# An antibody Fv against a DUF4224 protein, one design at a time

The starting design was an antibody Fv that rested mainly through its heavy-chain loops on the target, a DUF4224 domain-containing protein from Betaproteobacteria. All structures and binding effects described here were predicted by computation, and none was measured.

Target sequence: MFLTAEEVRQLTNRVQRRAQAVVLNSLGVEHKIRPDGSIIVLRAHVEHLLGAGTPAYRQEREYEIDRSIM

Starting design: VH: EVQLVESGGGLVKPGGSLRLSCAASGFSFIFDYMHWVRQAPGKGLEWVSSILVFSGSTYYADSVKGRFTISRDNSGNSLFLQMNSLRVEDTAVYYCARTELVVIDHGFFYILGNWGQGTLVTVSS VL: QSVLTQTPSASGTPGQRVTISCSGSRSNIGRGNVYWFQQFPGAAPQLLIYRNNERPSGVPARFSGSKSDTSASLAISGLRSEDEAHYYCAAYDSSYGGYVFGGGTKVTVL

Predicted complex (target, then binder):
Amino acid sequence: MFLTAEEVRQLTNRVQRRAQAVVLNSLGVEHKIRPDGSIIVLRAHVEHLLGAGTPAYRQEREYEIDRSIM
Amino acid sequence: EVQLVESGGGLVKPGGSLRLSCAASGFSFIFDYMHWVRQAPGKGLEWVSSILVFSGSTYYADSVKGRFTISRDNSGNSLFLQMNSLRVEDTAVYYCARTELVVIDHGFFYILGNWGQGTLVTVSS
Amino acid sequence: QSVLTQTPSASGTPGQRVTISCSGSRSNIGRGNVYWFQQFPGAAPQLLIYRNNERPSGVPARFSGSKSDTSASLAISGLRSEDEAHYYCAAYDSSYGGYVFGGGTKVTVL
């Protein structure tokens, strides 16, 4: 499932697609651009990035959600 | 302007139930964490529950697990706390609080910064 | 009782410097951001310091925060009568999975 256009606007606080893409890059959010210029963002990616936990045995820091930003 | 307004507090007997509401206005909380934090009369602040609004992931203090349920209505920009099996020690002012997602040039962070004025819950025989 | 340990009270005369300590652990202050909240009687907490030492707009520069290892401090320089309030430290605790608060410090202006 993808983010809706409204959800992308809310996440980026931008209306224009180019500006939205700049903010998504700043957030570290992976996205794709369709041929018509629309932005594709996976819902699960955002859910994980913003706070979903990872399994404990993935002790290497690259897999652990960084709660230090809380 | 940013406002959080709690409602639903009142007097309830031990073992009873109560549902708190928090209306958020002046911002969309869809990518924020939202919280309930309580303060017993003359005491300090105690975290009760949190929700990552976008995913619906919920978190609870040990003292309320299994009795309290945090939820939200994204379309109505509202947060809720269903409190069951209430005890005298649940007596407190309950605050709705917001941890805002802040985007910067190379990353993001969160700020726990907005609080409502609270709603009083009294659990007494 | 509280997960974070605060000095319970502090006092000073107008113009003095008052320092409040907050002691935590590696799972909270040691890993992440420290918040300070000011609470006046009958009112909700208000954000005073975030990210250890950052001030939101409108908070005067005489409030300053610092953090070292698993402890944090709030300093109030040039103490004023309107600073009389309770002050709470807070941090996210990664082991508990939620925010933890200090027990609060009552600051009295003499």

The prefixes H: and L: mark the antibody's heavy and light chains, and unprefixed residues, such as the leucine L50, belong to the target. Numbering is sequential along each chain.

H:F31 lay against E7, Q10, L11, V46 and L50 on the target's helices, with H:F54 nearby. H:L52, H:L101 and H:F108 also gathered around L50, while the light chain met the target's tail between E64 and M70. Each design was made from, and compared with, the best one so far, called the baseline.

## The heavy-chain loops and the target's helices

The first mutation, H:S55→K, replaced a CDR-H2 serine that rested against E47. Predicted binding was about the same, and the baseline stayed. A lysine might be expected to pair with that glutamate, but the complex could not be modelled reliably enough to tell whether it did.

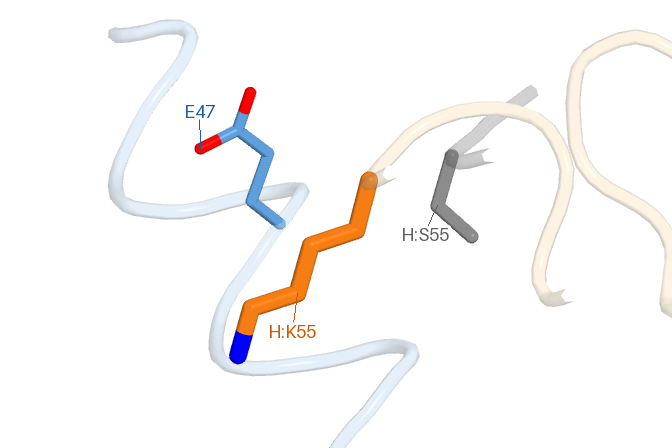
H:S55→K beside E47, with the old side chain in gray, the new one in orange and the target residue in blue. The close-ups each come from a single predicted structure, whose polar contacts are dashed; the text counts only contacts that most of the models share.

In H:F31→S + H:Y33→F + H:G107→L, the original phenylalanine lay across the helices, the tyrosine touched M70 and hydrogen-bonded to the L50 backbone, and the glycine shared a backbone hydrogen bond with S26. This design was expected to be a weaker binder and was dropped. Its pose was uncertain. Losing a ring, losing a hydroxyl or crowding the loop could each have contributed.

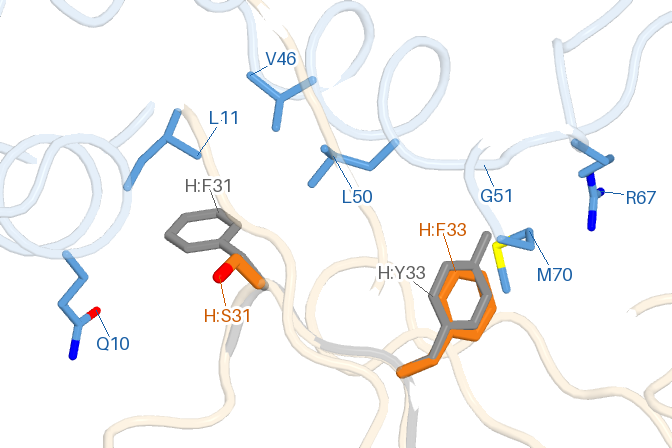
H:F31→S + H:Y33→F, laid onto the earlier pose, near Q10, L11, V46, L50 and M70.

H:F109→Y added a hydroxyl to a CDR-H3 ring that only grazed I69. Predicted binding hardly changed, so the phenylalanine stayed. No dependable pose emerged, though a similar ring at a marginal contact might well make little difference.

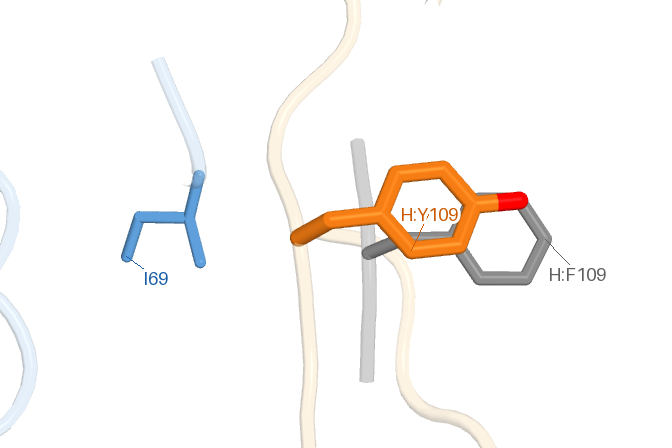
H:F109→Y next to I69.

H:L52→M altered a CDR-H2 leucine that leaned on L50. The design was expected to bind about as well as the baseline and was not kept. Methionine also touched L50, suggesting that either hydrophobic side chain could fill the space.

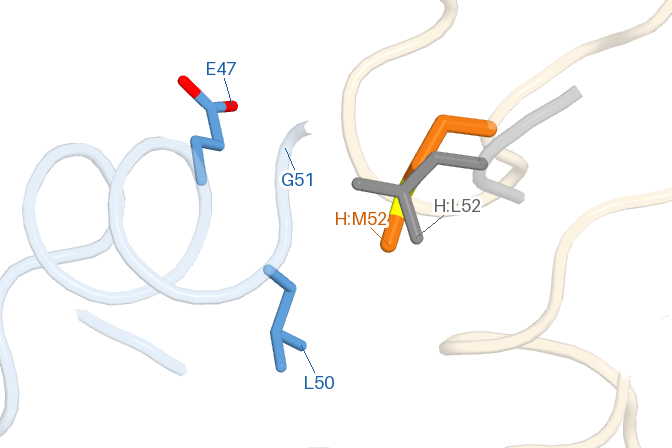
H:L52→M with E47, L50 and G51.

H:F31→W enlarged the ring lying among E7, Q10, L11, V46 and L50. Predicted binding was weaker, and phenylalanine was retained. Tryptophan may have been too bulky for this site, but without a trustworthy pose that remained a guess.

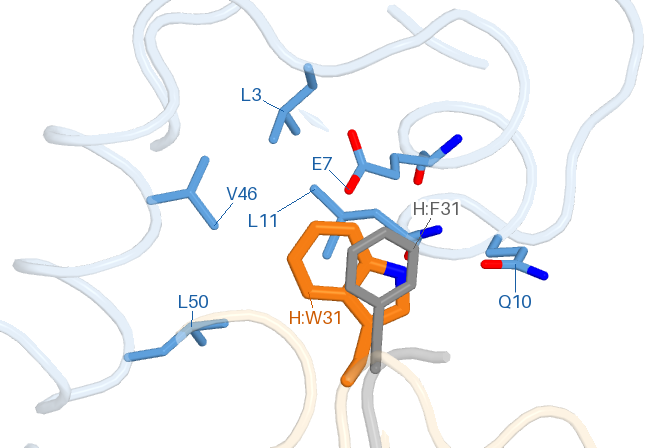
H:F31→W among L3, E7, Q10, L11, V46 and L50.

H:F54→I + H:Y110→T + L:Y35→D replaced three aromatics. H:F54 had touched L3, R43, V46 and E47. H:Y110 had hydrogen-bonded to the backbones of L50 and I69, L:Y35 had bonded to that of M70, and both had rested on M70.

Predicted binding was essentially unchanged, and the baseline stood. In a shifted pose, H:I54 touched E47, H:T110 hydrogen-bonded to T54, L:D35 found no steady partner and H:F31 reached L3. Gains may have offset losses, but the mutations could not be judged separately.

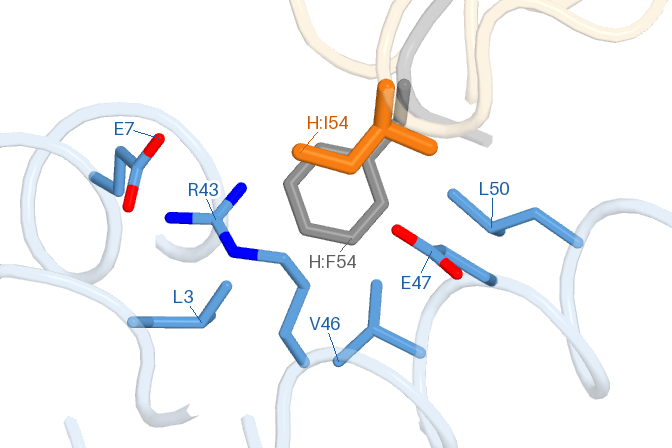
H:F54→I with L3, R43, V46, E47 and L50.

## CDR-H3 and its neighbours

H:F109→D put a negative charge in place of the ring that grazed I69. This design was expected to be a stronger binder and became the baseline. The pose shifted, bringing the aspartate just within reach of R58, while H:D105 lost its backbone hydrogen bond to S26 and H:Y110 left I69. Such slight contact did not explain the gain by itself. Attraction to the positive arginine was plausible, and would fit the lack of benefit from neutral tyrosine here.

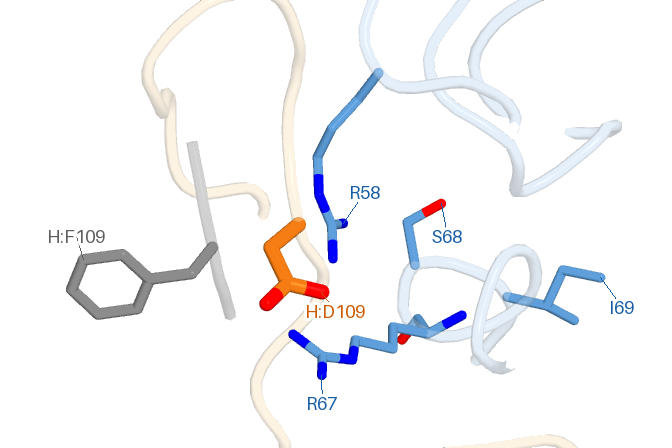
H:F109→D with R58, R67, S68 and I69.

H:L101→Y exchanged a leucine resting on L50 for a longer, aromatic side chain. Predicted binding was much stronger, and the mutation was carried forward. The tyrosine lay against both L11 and L50 and hydrogen-bonded to the L11 backbone. Its ring probably bridged the two leucines while its hydroxyl satisfied a polar group that leucine could not.

The pose adjusted too. H:V103 moved from L27 to T12, H:I30 reached E7, and H:D105 regained a backbone hydrogen bond to S26 as H:G107 lost its own.

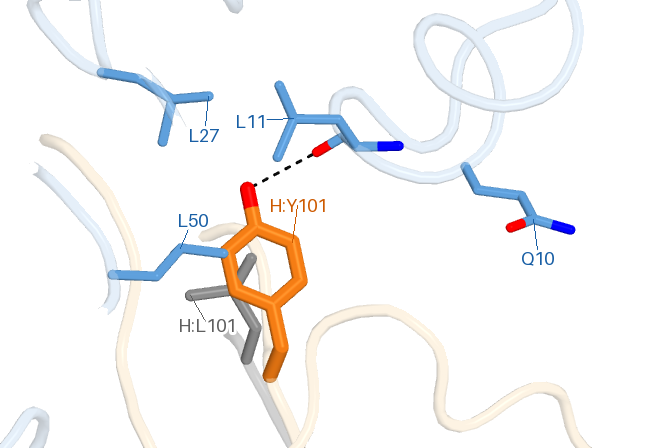
H:L101→Y among Q10, L11, L27 and L50.

H:D105→P changed the residue whose backbone now bonded to S26. Predicted binding stayed level, leaving the baseline as it was. Proline kept the bond, which suggested that this contact did not need the acidic side chain.

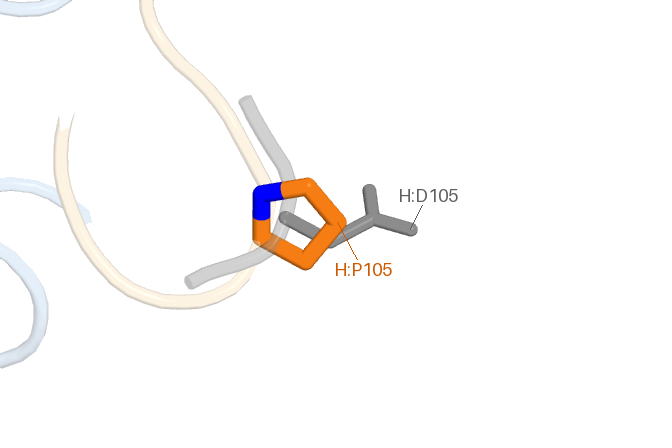
H:D105→P, with no target residue close enough to be drawn.

Next came H:F54→I + H:S55→K + H:Y110→F. In the baseline, H:F54 touched R43, V46 and E47, H:S55 touched E47, and H:Y110 only brushed L50. The combination was expected to be a stronger binder, and all three mutations joined the baseline.

H:I54 and H:K55 kept their predecessors' partners, while H:F110 settled against L50, I69 and M70. As the pose moved, H:F31 reached L3, and backbone hydrogen bonds linked H:S28 with Q10 and L:N33 with S68. H:I30 left E7, and H:D105 released S26. Better hydrophobic packing by H:F110 may have helped, but no design tested that mutation alone.

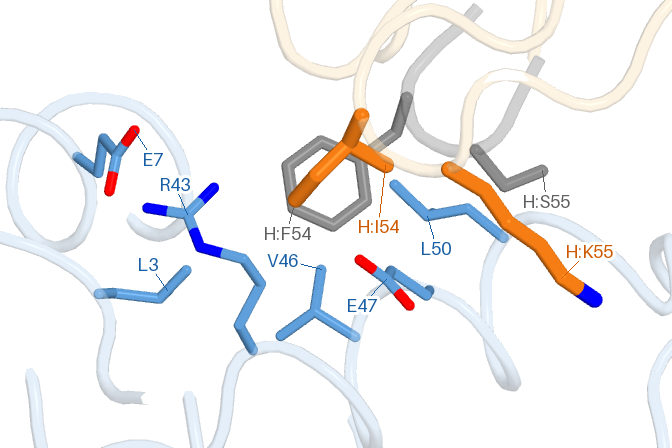
H:F54→I + H:S55→K near R43, V46, E47 and L50.

## The light chain, CDR-H3 and the target's tail

L:N33→D placed a charge on a CDR-L1 residue that hydrogen-bonded to the backbones of S68 and I69. Predicted binding was stronger, making this the new baseline. The aspartate formed a salt bridge with R58. Since asparagine and aspartate have nearly the same shape, charge was the likely cause.

The tail now sat differently. H:Y33 traded L50 and M70 for T54 and P55, H:F108 left I69, and H:H106 paired its backbone with that of R61.

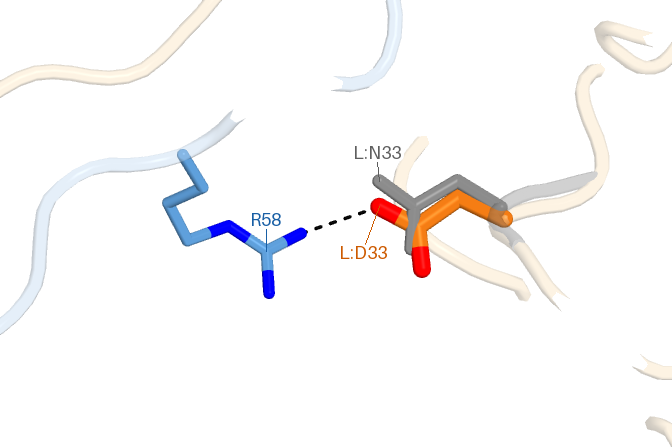
L:N33→D beside R58, with the old binder laid onto the new pose.

H:H106→G removed the side chain of that histidine, which lay against R61 as well as bonding to its backbone. The design was expected to bind much as before and was not adopted. Glycine only skimmed S26, Q59, E60 and R61, so the histidine's contacts apparently added little overall.

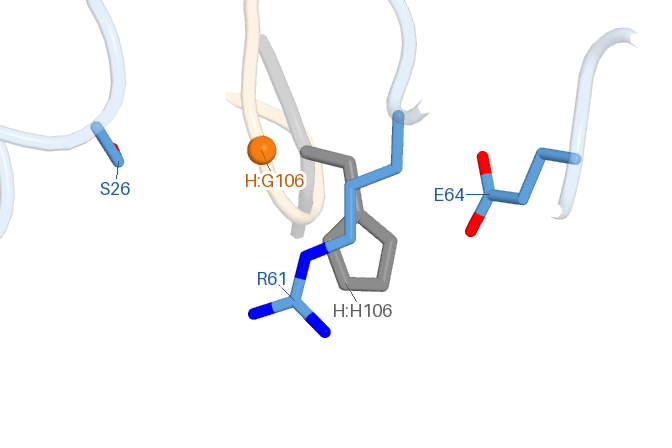
H:H106→G with S26, R61 and E64.

H:Y101→N substituted a short polar residue for the tyrosine that spanned L11 and L50 and bonded to the L11 backbone. Predicted binding was far weaker, and the tyrosine stayed. Asparagine scarcely reached L50 and made no bond to L11. Its neighbours rearranged, with H:V103 returning from T12 to L27, H:F108 exchanging L49 for L11, and H:H106 no longer lying against R61. Together with the earlier leucine, this suggested that the site favored reach, a hydrophobic surface and a polar tip in one side chain.

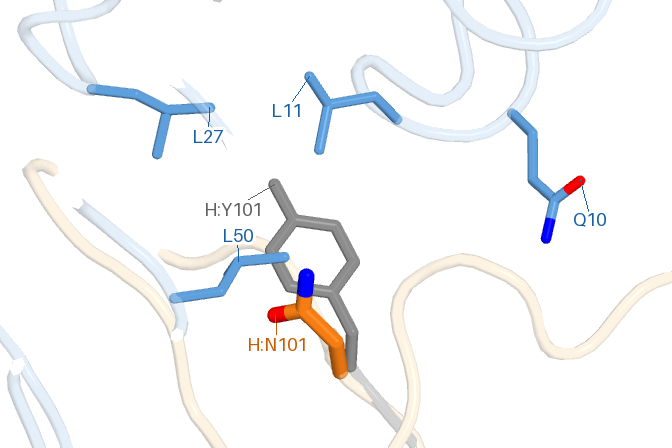
H:Y101→N among Q10, L11, L27 and L50.

L:Y99→K changed a CDR-L3 tyrosine that lay on P55. This was expected to be a much weaker binder and was set aside. In a shifted pose, the lysine touched M70 and hydrogen-bonded to its backbone. H:Y33 also left P55, and H:H106 lost its bond to R61, although earlier hydrogen bonds to L50 and S26 returned. Aromatic rings pack well against proline, so the tyrosine had probably helped hold the tail in place.

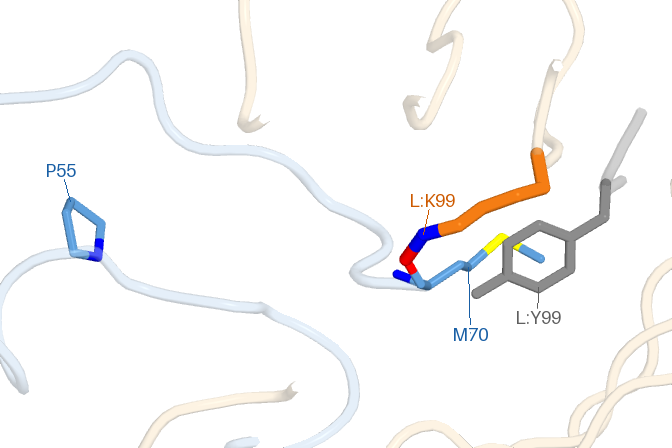
L:Y99→K with P55 and M70.

H:G107→T added a branched side chain where glycine lightly touched S26, L27 and Q59. Predicted binding became much weaker, so glycine was retained. Threonine only grazed L27, and the backbone hydrogen bonds on either side, H:H106 with R61 and H:F108 with Q59, disappeared. The loop probably needed glycine's small size or backbone freedom to line up with the tail.

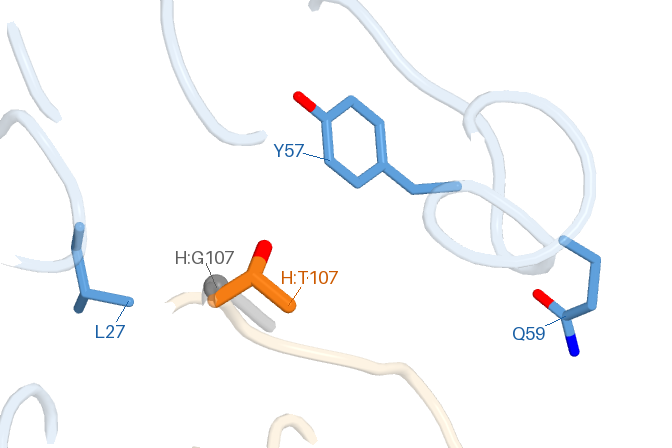
H:G107→T near L27, Y57 and Q59.

H:Y33→E + H:I54→N + L:Y92→S involved both regions of the interface. The tyrosines had rested on T54 and P55, with L:Y92 also reaching A56, and the isoleucine had touched R43, V46 and E47. The design was expected to be a far weaker binder and was discarded. No reliable pose was found. Loss of hydrophobic packing was a reasonable explanation, but no single mutation could be blamed.

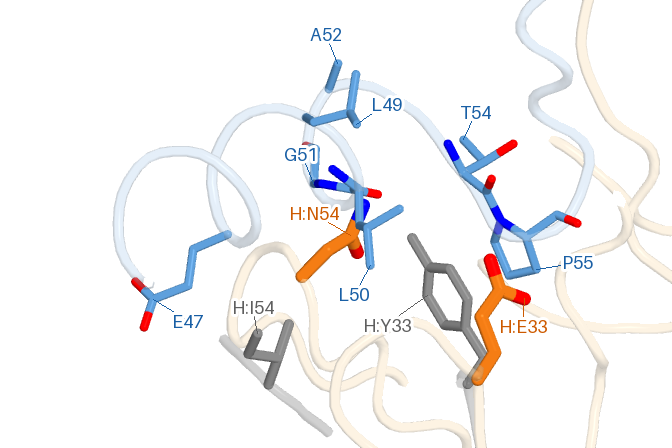
H:Y33→E + H:I54→N, laid onto the earlier pose, near E47, L50, T54 and P55.

## The whole interface

The best design carried H:F54→I + H:S55→K + H:L101→Y + H:F109→D + H:Y110→F + L:N33→D. Its predicted binding was far stronger than that of the starting design, and its interface was modelled with confidence.

Final design: VH: EVQLVESGGGLVKPGGSLRLSCAASGFSFIFDYMHWVRQAPGKGLEWVSSILVIKGSTYYADSVKGRFTISRDNSGNSLFLQMNSLRVEDTAVYYCARTEYVVIDHGFDFILGNWGQGTLVTVSS VL: QSVLTQTPSASGTPGQRVTISCSGSRSNIGRGDVYWFQQFPGAAPQLLIYRNNERPSGVPARFSGSKSDTSASLAISGLRSEDEAHYYCAAYDSSYGGYVFGGGTKVTVL

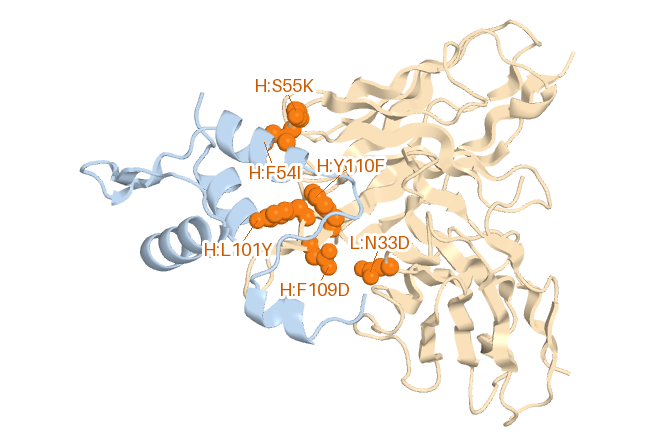
The final complex, with the target in pale blue, the binder in pale orange and side chains that differ from the start as orange spheres.

On the helices, the predictions favored hydrophobic cover around L11, V46 and L50, supplied by H:F31, H:L52, H:I54, H:Y101, H:F108 and H:F110. The clearest preference was for H:Y101, which combined ring packing with a hydrogen bond to the target's backbone. Along the tail, they favored aromatic rings around P55, from H:Y33, H:F110, L:Y92 and L:Y99, and acidic side chains at H:D109 and L:D33, both of which ended in salt bridges with R58.

The predictions tolerated the substitutions tried at H:L52, H:D105 and H:H106. They argued against enlarging H:F31, shortening H:Y101, replacing the ring of L:Y99 with lysine, or putting a branched side chain in place of H:G107.